Scientist: A phenylalanine on a strand, with helices nearby, marks this site on Stage 0 sporulation protein A homolog from Bacillota. The target sequence, possibly a single domain, is: MNSEKKSQLKKILVVDDEDIIRDLMGEILTLLGYEPILCGSPVDSIQLYLERHDEISLIFIDMIMPEISGRQLFDEFMKIDPTKKVIVLSGYSMEHETQKLLEDGVSAFVQKPVSIKELSKIISENIG

The binder is a nanobody, starting as: EVQLVESGGGLVQAGGSLRLSCVASGITISNHLMAWYRQPPGNERDWVATIYKDYTIYADSVKGRFTVSRDNAKNTLYLQMNSLEPEDTATYYCWDKKNDIWGQGTLVTVSS

A model of the two together, with the target as the first chain:
């Protein structure tokens, strides 16, 4: 990384269609010293990732979203750039789907409701 | 080197309980994402339960009957199995995601 990129905050992509959760993640990530890239549309996030994957250090994907599930989005992201680590936001009753993603290369998961303390530890362990 | 060793399996009657242990050596498993799987005779390996930090998740077939836990001082993962049914008969394996390692398994047989 050149010196210009070294002076910028690491960028974390968050894909979640739920405004309240997405905004909360943005606030927490900013407080923790990261630059959040927030996307409420999983379809739009594919194009965003195609264009900006080199800039992104870590990805959060919600498990349930309209149009494209978290599983489908993970698969699309891995086709574009499989080198980035993905963490899933898991809700109640999503346990089997979460486990399948963990088996298939997702790095970790966060159970809702999101905790600043746990999020900080999970990010530090995965962002590299 | 890293090794996982399961124990605690055996023969039990339906309705009974067992506690399985998975002892890790060569690593400290605190905060690791770890899981229990089982392989019924003649079938594929099925996921049972996962523990990650303070989070636990369970397969629907065992929810409410099985509890996964961890004792950091003993570097040991546990599976408490209650209200056992013949369909729970399987070889049970523990898995550590970080190192992608499995134990050799412990056989649980539930008789009617």
């Amino acid at each position: 990384m050149n010196s210009e990129k070294k002076s910028q905050l690491k960028k974390i992509l968050v894909v979640d269609d739920e405004d309240i959760i997405r905004d909360l993640m943005g606030e927490i990530l900013t407080l923790l010293g990261y630059e959040p890239i927030l996307c409420g549309s999983p379809v739009d996030s594919i194009q965003l990732y195609l264009e900006r994957h080199d800039e992104i250090s870590l990805i959060f994907i919600d498990m349930i979203m309209p149009e494209i599930s978290g599983r489908q989005l993970f698969d699309e992201f891995m086709k574009i750039d499989p080198t980035k680590k993905v963490i899933v936001l898991s809700g109640y009753s999503m346990e089997h789907e979460t486990q399948k993603l963990l088996e298939d290369g997702v790095s970790a998961f966060v159970q809702k409701p999101v905790s600043i303390k746990e999020l900080s530890k999970i990010i530090s362990e995965n962002i590299g | 080197e890293v090794q996982l060793v399961e124990s605690g399996g055996g023969l039990v009657q339906a309705g009974g309980s067992l506690r399985l242990s998975c002892v890790a050596s060569g690593i400290t498993i605190s905060n690791h994402l770890m899981a229990w799987y089982r392989q019924p005779p003649g079938n594929e390996r099925d996921w049972v339960a996962t523990i990650y930090k303070d989070y636990t998740i369970y397969a629907d077939s065992v929810k409410g009957r099985f509890t996964v836990s961890r004792d950091n001082a003993k570097n040991t993962l546990y599976l408490q199995m209650n209200s056992l049914e013949p369909e729970d008969t399987a070889t049970y394996y523990c898995w550590d995601k970080k190192n992608d390692i499995w134990g050799q398994g412990t056989l649980v047989t539930v008789s009617s």

Colleague: Every structure and binding effect here is computed rather than measured. Numbering runs sequentially along each chain, not by an antibody scheme. That phenylalanine is the target's Phe109, initially touched by binder Leu33 in CDR1 and Tyr52, Tyr55 and Ile57 in CDR2.

Scientist: What do L33I, Y55F and I57L do together?

Colleague: Predicted affinity is much higher, making this the best design so far. Binder Ile33 keeps target Leu102 and trades Phe109 for Ala108. Binder Phe55 adds target Glu118 to its contacts with Phe109, Val110 and Gln111, while binder Leu57 adds target Thr98 to Glu95 and Phe109. The backbone of binder Thr56 gains a hydrogen bond to target Gln111, though binder Lys97 loses its bond to target Leu102's backbone and its contact with Ser107. The nonpolar surfaces may fit better, but no single substitution can take the credit.

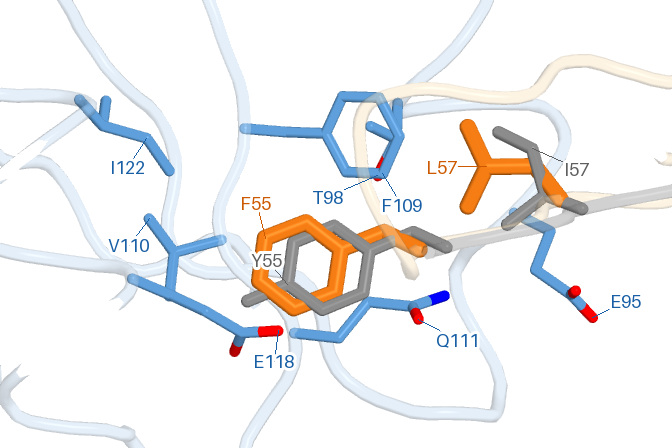
Y55F and I57L near target Thr98, Phe109 and Gln111, with old side chains gray, new ones orange and target residues blue. Dashes in these pictures mark polar contacts in a single prediction; the text follows the consensus of the predictions, so the two can differ.

Scientist: Building on that, what about F55L?

Colleague: It is predicted to be very harmful. Leucine retains target Phe109, Gln111 and Glu118 but loses Val110, and a new hydrogen bond from binder Tyr52 to target Glu125 does not compensate. A flat ring probably covers this strand better.

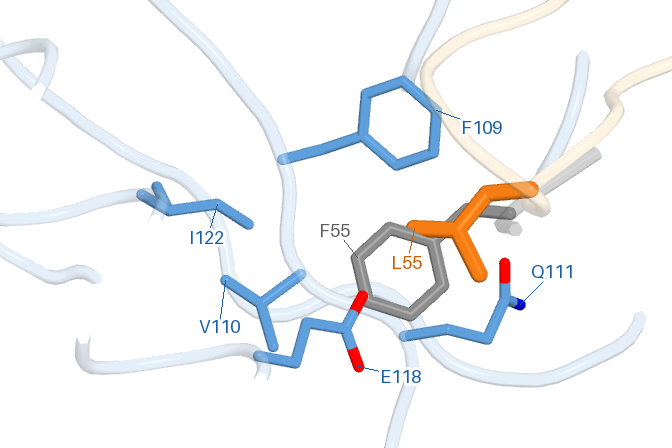
F55L beside target Phe109, Val110 and Gln111.

Scientist: And Y52W?

Colleague: Predicted affinity is far lower. Tryptophan meets target Ala108, Phe109 and Ile122 just as tyrosine does, so the contacts don't explain the loss.

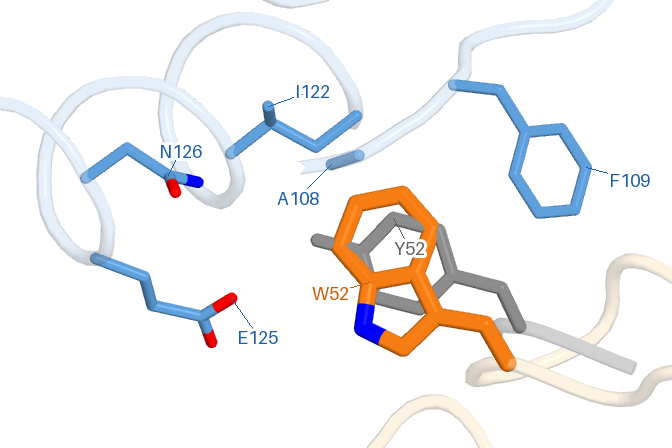
Y52W with target Ala108, Phe109 and Ile122.

Scientist: How does Y52N fare?

Colleague: It is predicted to be strongly harmful, and the variant cannot be placed reliably on the target. Small, polar asparagine presumably cannot replace a ring against target Ala108, Phe109 and Ile122.

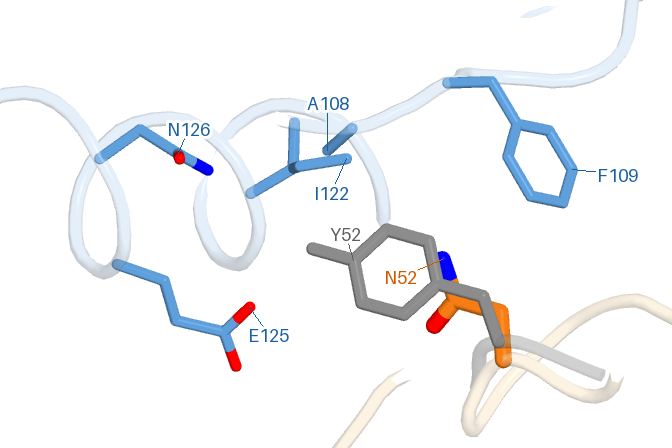
Y52N near target Ala108, Phe109 and Ile122.

Scientist: What about Y52H?

Colleague: Again predicted affinity is much lower, with no dependable binding geometry. Histidine's smaller, more polar ring may suit that nonpolar patch poorly.

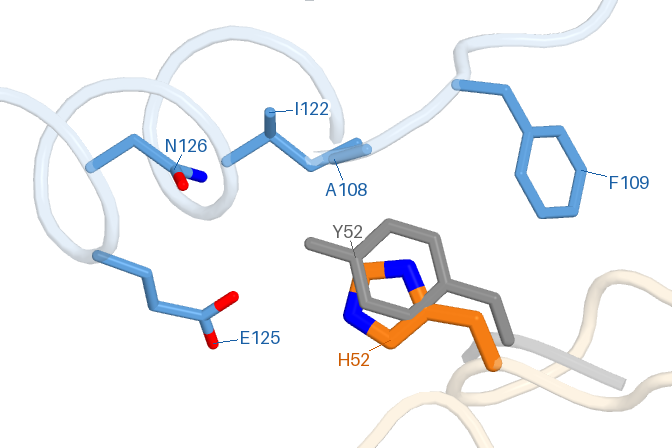
Y52H alongside target Ala108, Phe109 and Ile122.

Scientist: What does L57T do?

Colleague: The substitution is predicted to be very harmful. Leucine lies against target Glu95, Thr98 and Phe109, whereas the threonine variant's placement is uncertain. A shorter, partly polar side chain likely fills that space less well.

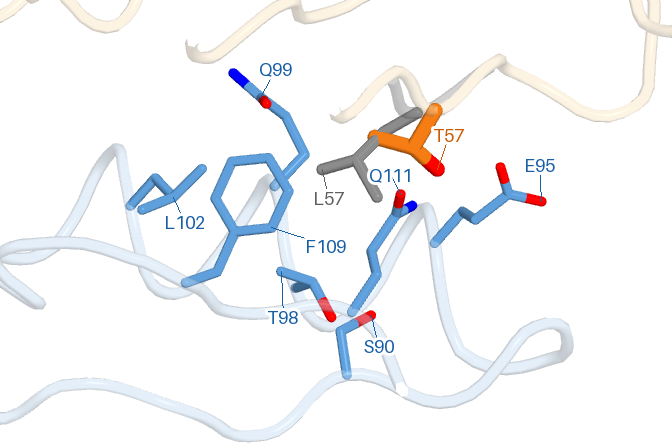
L57T laid onto the earlier design's pose, near target Glu95, Thr98 and Phe109.

Scientist: And D54E?

Colleague: Predicted affinity is higher, and Glu54 joins the best design so far. The binder's aspartate sits close to target Glu118, another negative charge, while glutamate only grazes it. The longer side chain may let the charges move apart.

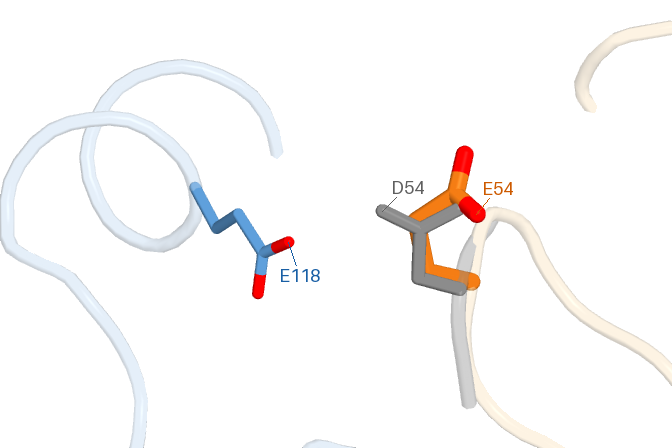
D54E beside target Glu118.

Scientist: How about T50Y, Y52T and K97S together?

Colleague: They are predicted to be highly harmful, leaving no trustworthy model of the complex. Beforehand, binder Thr50 hydrogen-bonds to target Gln99, binder Tyr52 covers the nonpolar patch, and binder Lys97 bonds to the backbone of target Val106. Any of these could be disrupted.

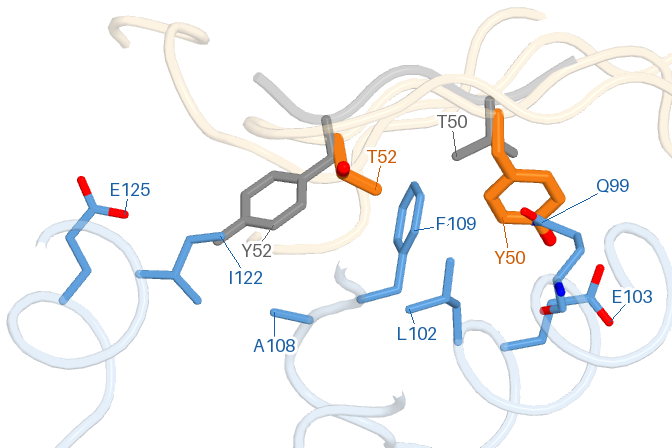
T50Y and Y52T laid onto the earlier design's pose, near target Gln99, Phe109 and Ile122.

Scientist: What of I33L, Y52R and K97R?

Colleague: This variant has far lower predicted affinity, and its contacts are uncertain. Binder positions 33 and 97 both previously touch target Leu102. A charge at binder position 52 seems ill suited to target Phe109 and Ile122, but its effect isn't isolated.

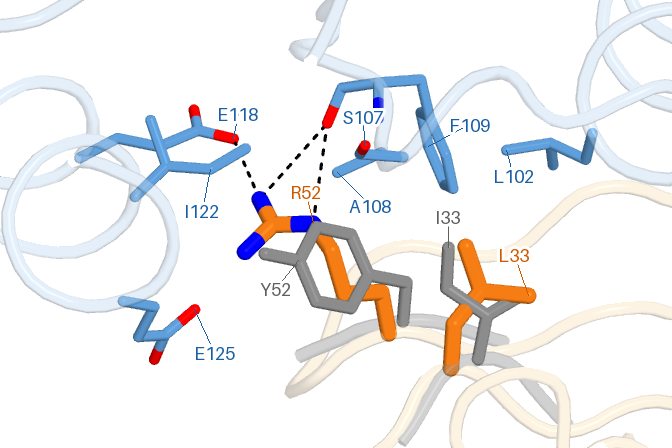
Y52R and I33L with target Leu102, Ala108, Phe109 and Ile122.

Scientist: And Y52T by itself?

Colleague: It is predicted to be very harmful even alone, with no reliable placement. Threonine probably cannot span target Ala108, Phe109 and Ile122. That could suffice to explain the earlier combination containing it, without clearing the other substitutions there.

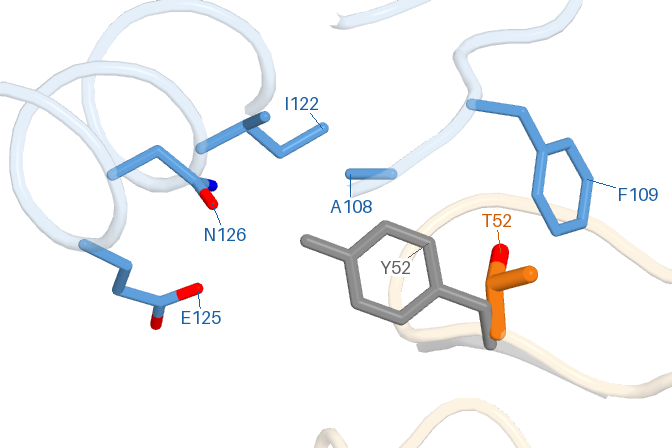
Y52T laid onto the earlier design's pose, near target Ala108, Phe109 and Ile122.

Scientist: What happens with K53Y?

Colleague: It is predicted to be helpful and is carried into the best design so far. Tyrosine keeps lysine's contact with target Ile122 and replaces the salt bridge to Glu125 with a hydrogen bond. Binder Asn31 now also touches and hydrogen-bonds to that glutamate. A ring with a hydroxyl plausibly suits this mixed nonpolar and acidic helix face.

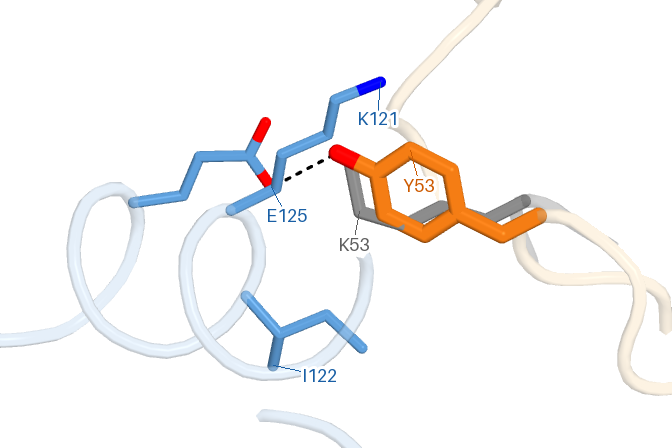
K53Y beside target Lys121, Ile122 and Glu125.

Scientist: What do N31R, A35Y and E54Y do?

Colleague: Predicted affinity is much lower, and the binding arrangement is unresolved. Binder Asn31's bond to target Glu125 may be lost. Binder Ala35 and Glu54 only brush target Gln99 and Glu118 respectively, but that needn't mean there is room for tyrosines. The effects can't be separated.

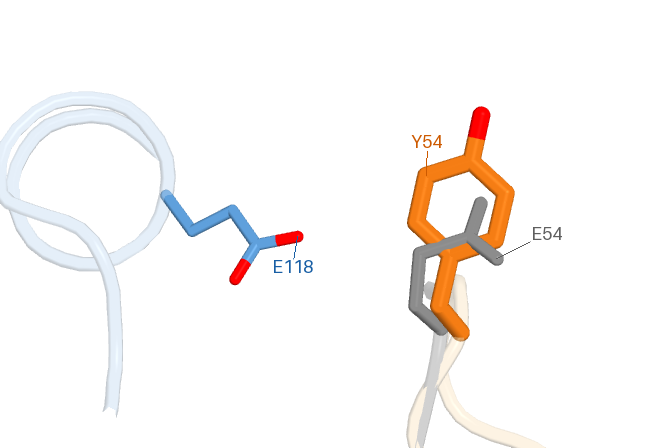
E54Y laid onto the earlier design's pose, near target Glu118.

Scientist: And F55L, L57Q and K97V?

Colleague: Together they are predicted to be severely harmful, with no credible docking. F55L already carries a predicted cost alone. Glutamine also adds polarity where leucine meets target Phe109, and valine lacks lysine's amine for bonding to target Val106's backbone, so each could contribute.

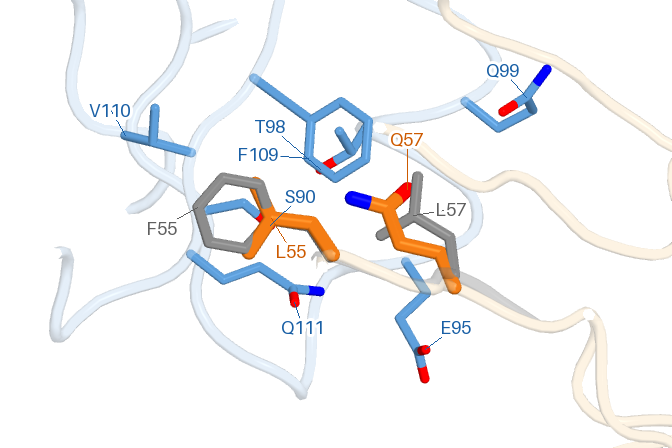
L57Q and F55L laid onto the earlier design's pose, near target Thr98, Phe109 and Val110.

Scientist: How does L57G fare?

Colleague: Far lower affinity is predicted, and the variant's position is unclear. Glycine leaves no side chain to meet target Glu95, Thr98 and Phe109, and may also loosen the binder's backbone.

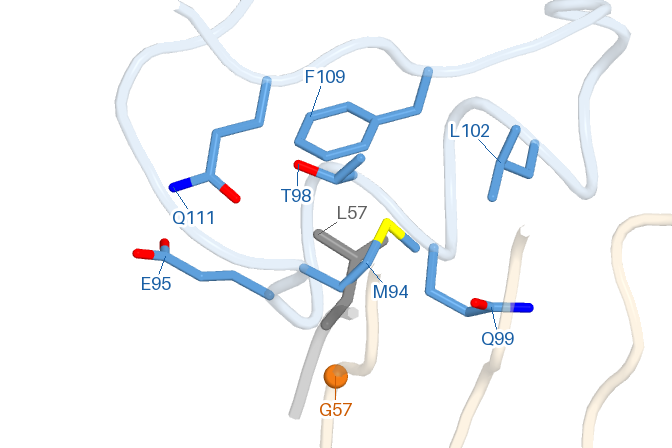
L57G with target Glu95, Thr98 and Phe109.

Scientist: What about F55Y?

Colleague: It is predicted to be harmless but no real gain, so binder Phe55 stays. Tyrosine keeps target Phe109, Val110 and Gln111 but loses Val114, which phenylalanine reaches in this design. Meanwhile, binder Tyr53 picks up target Lys121. Either ring seems adequate, hinting that Y55F was not the main source of the opening variant's gain.

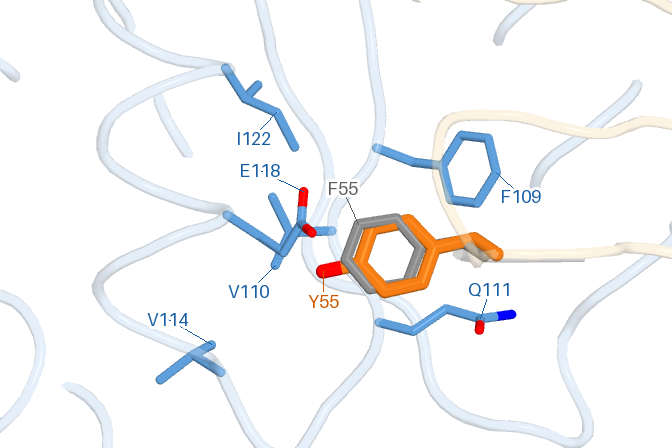
F55Y near target Phe109, Val110, Gln111 and Val114.

Scientist: And Y58H?

Colleague: Predicted affinity is essentially unchanged, and binder Tyr58 is kept. Both residues hydrogen-bond to target Glu95 through their backbone, which probably explains the tolerance.

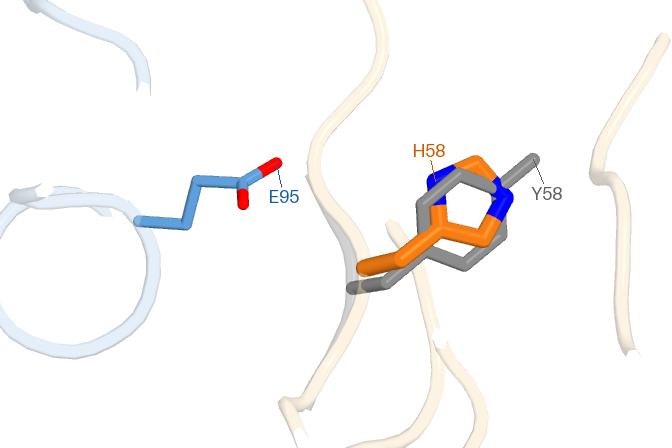
Y58H beside target Glu95.

Scientist: Which design is best overall?

Colleague: The one carrying L33I, K53Y, D54E, Y55F and I57L, with predicted affinity far higher than at the start: EVQLVESGGGLVQAGGSLRLSCVASGITISNHIMAWYRQPPGNERDWVATIYYEFTLYADSVKGRFTVSRDNAKNTLYLQMNSLEPEDTATYYCWDKKNDIWGQGTLVTVSS

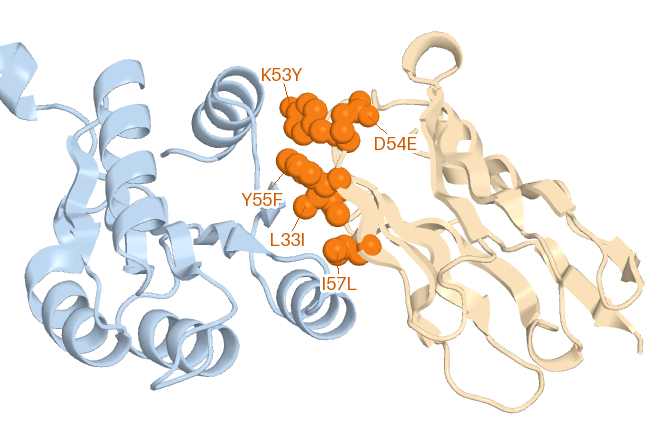
The final complex, target pale blue and binder pale orange, with side chains that differ from the start as orange spheres.

Scientist: So what does this target want from a binder?

Colleague: The predictions favor close nonpolar cover around target Phe109, mainly from CDR2: tyrosine at binder position 52, phenylalanine or tyrosine at 55, and leucine at 57. Ile33 accompanies them, though its own contribution is untested. Facing the target helix bearing Glu118 and Glu125, they favor tyrosine over lysine at binder position 53 and glutamate over aspartate at 54.

Polar contacts, never tested singly, complete the modelled interface. Binder Tyr37, Trp47 and Thr50 bond to target Gln99, binder Lys63 pairs with target Glu95, and binder Lys97 reaches target Val106's backbone.

The predictions argue against replacing binder Tyr52, even with tryptophan or histidine, against trading the ring at 55 for leucine, and against small side chains at 57.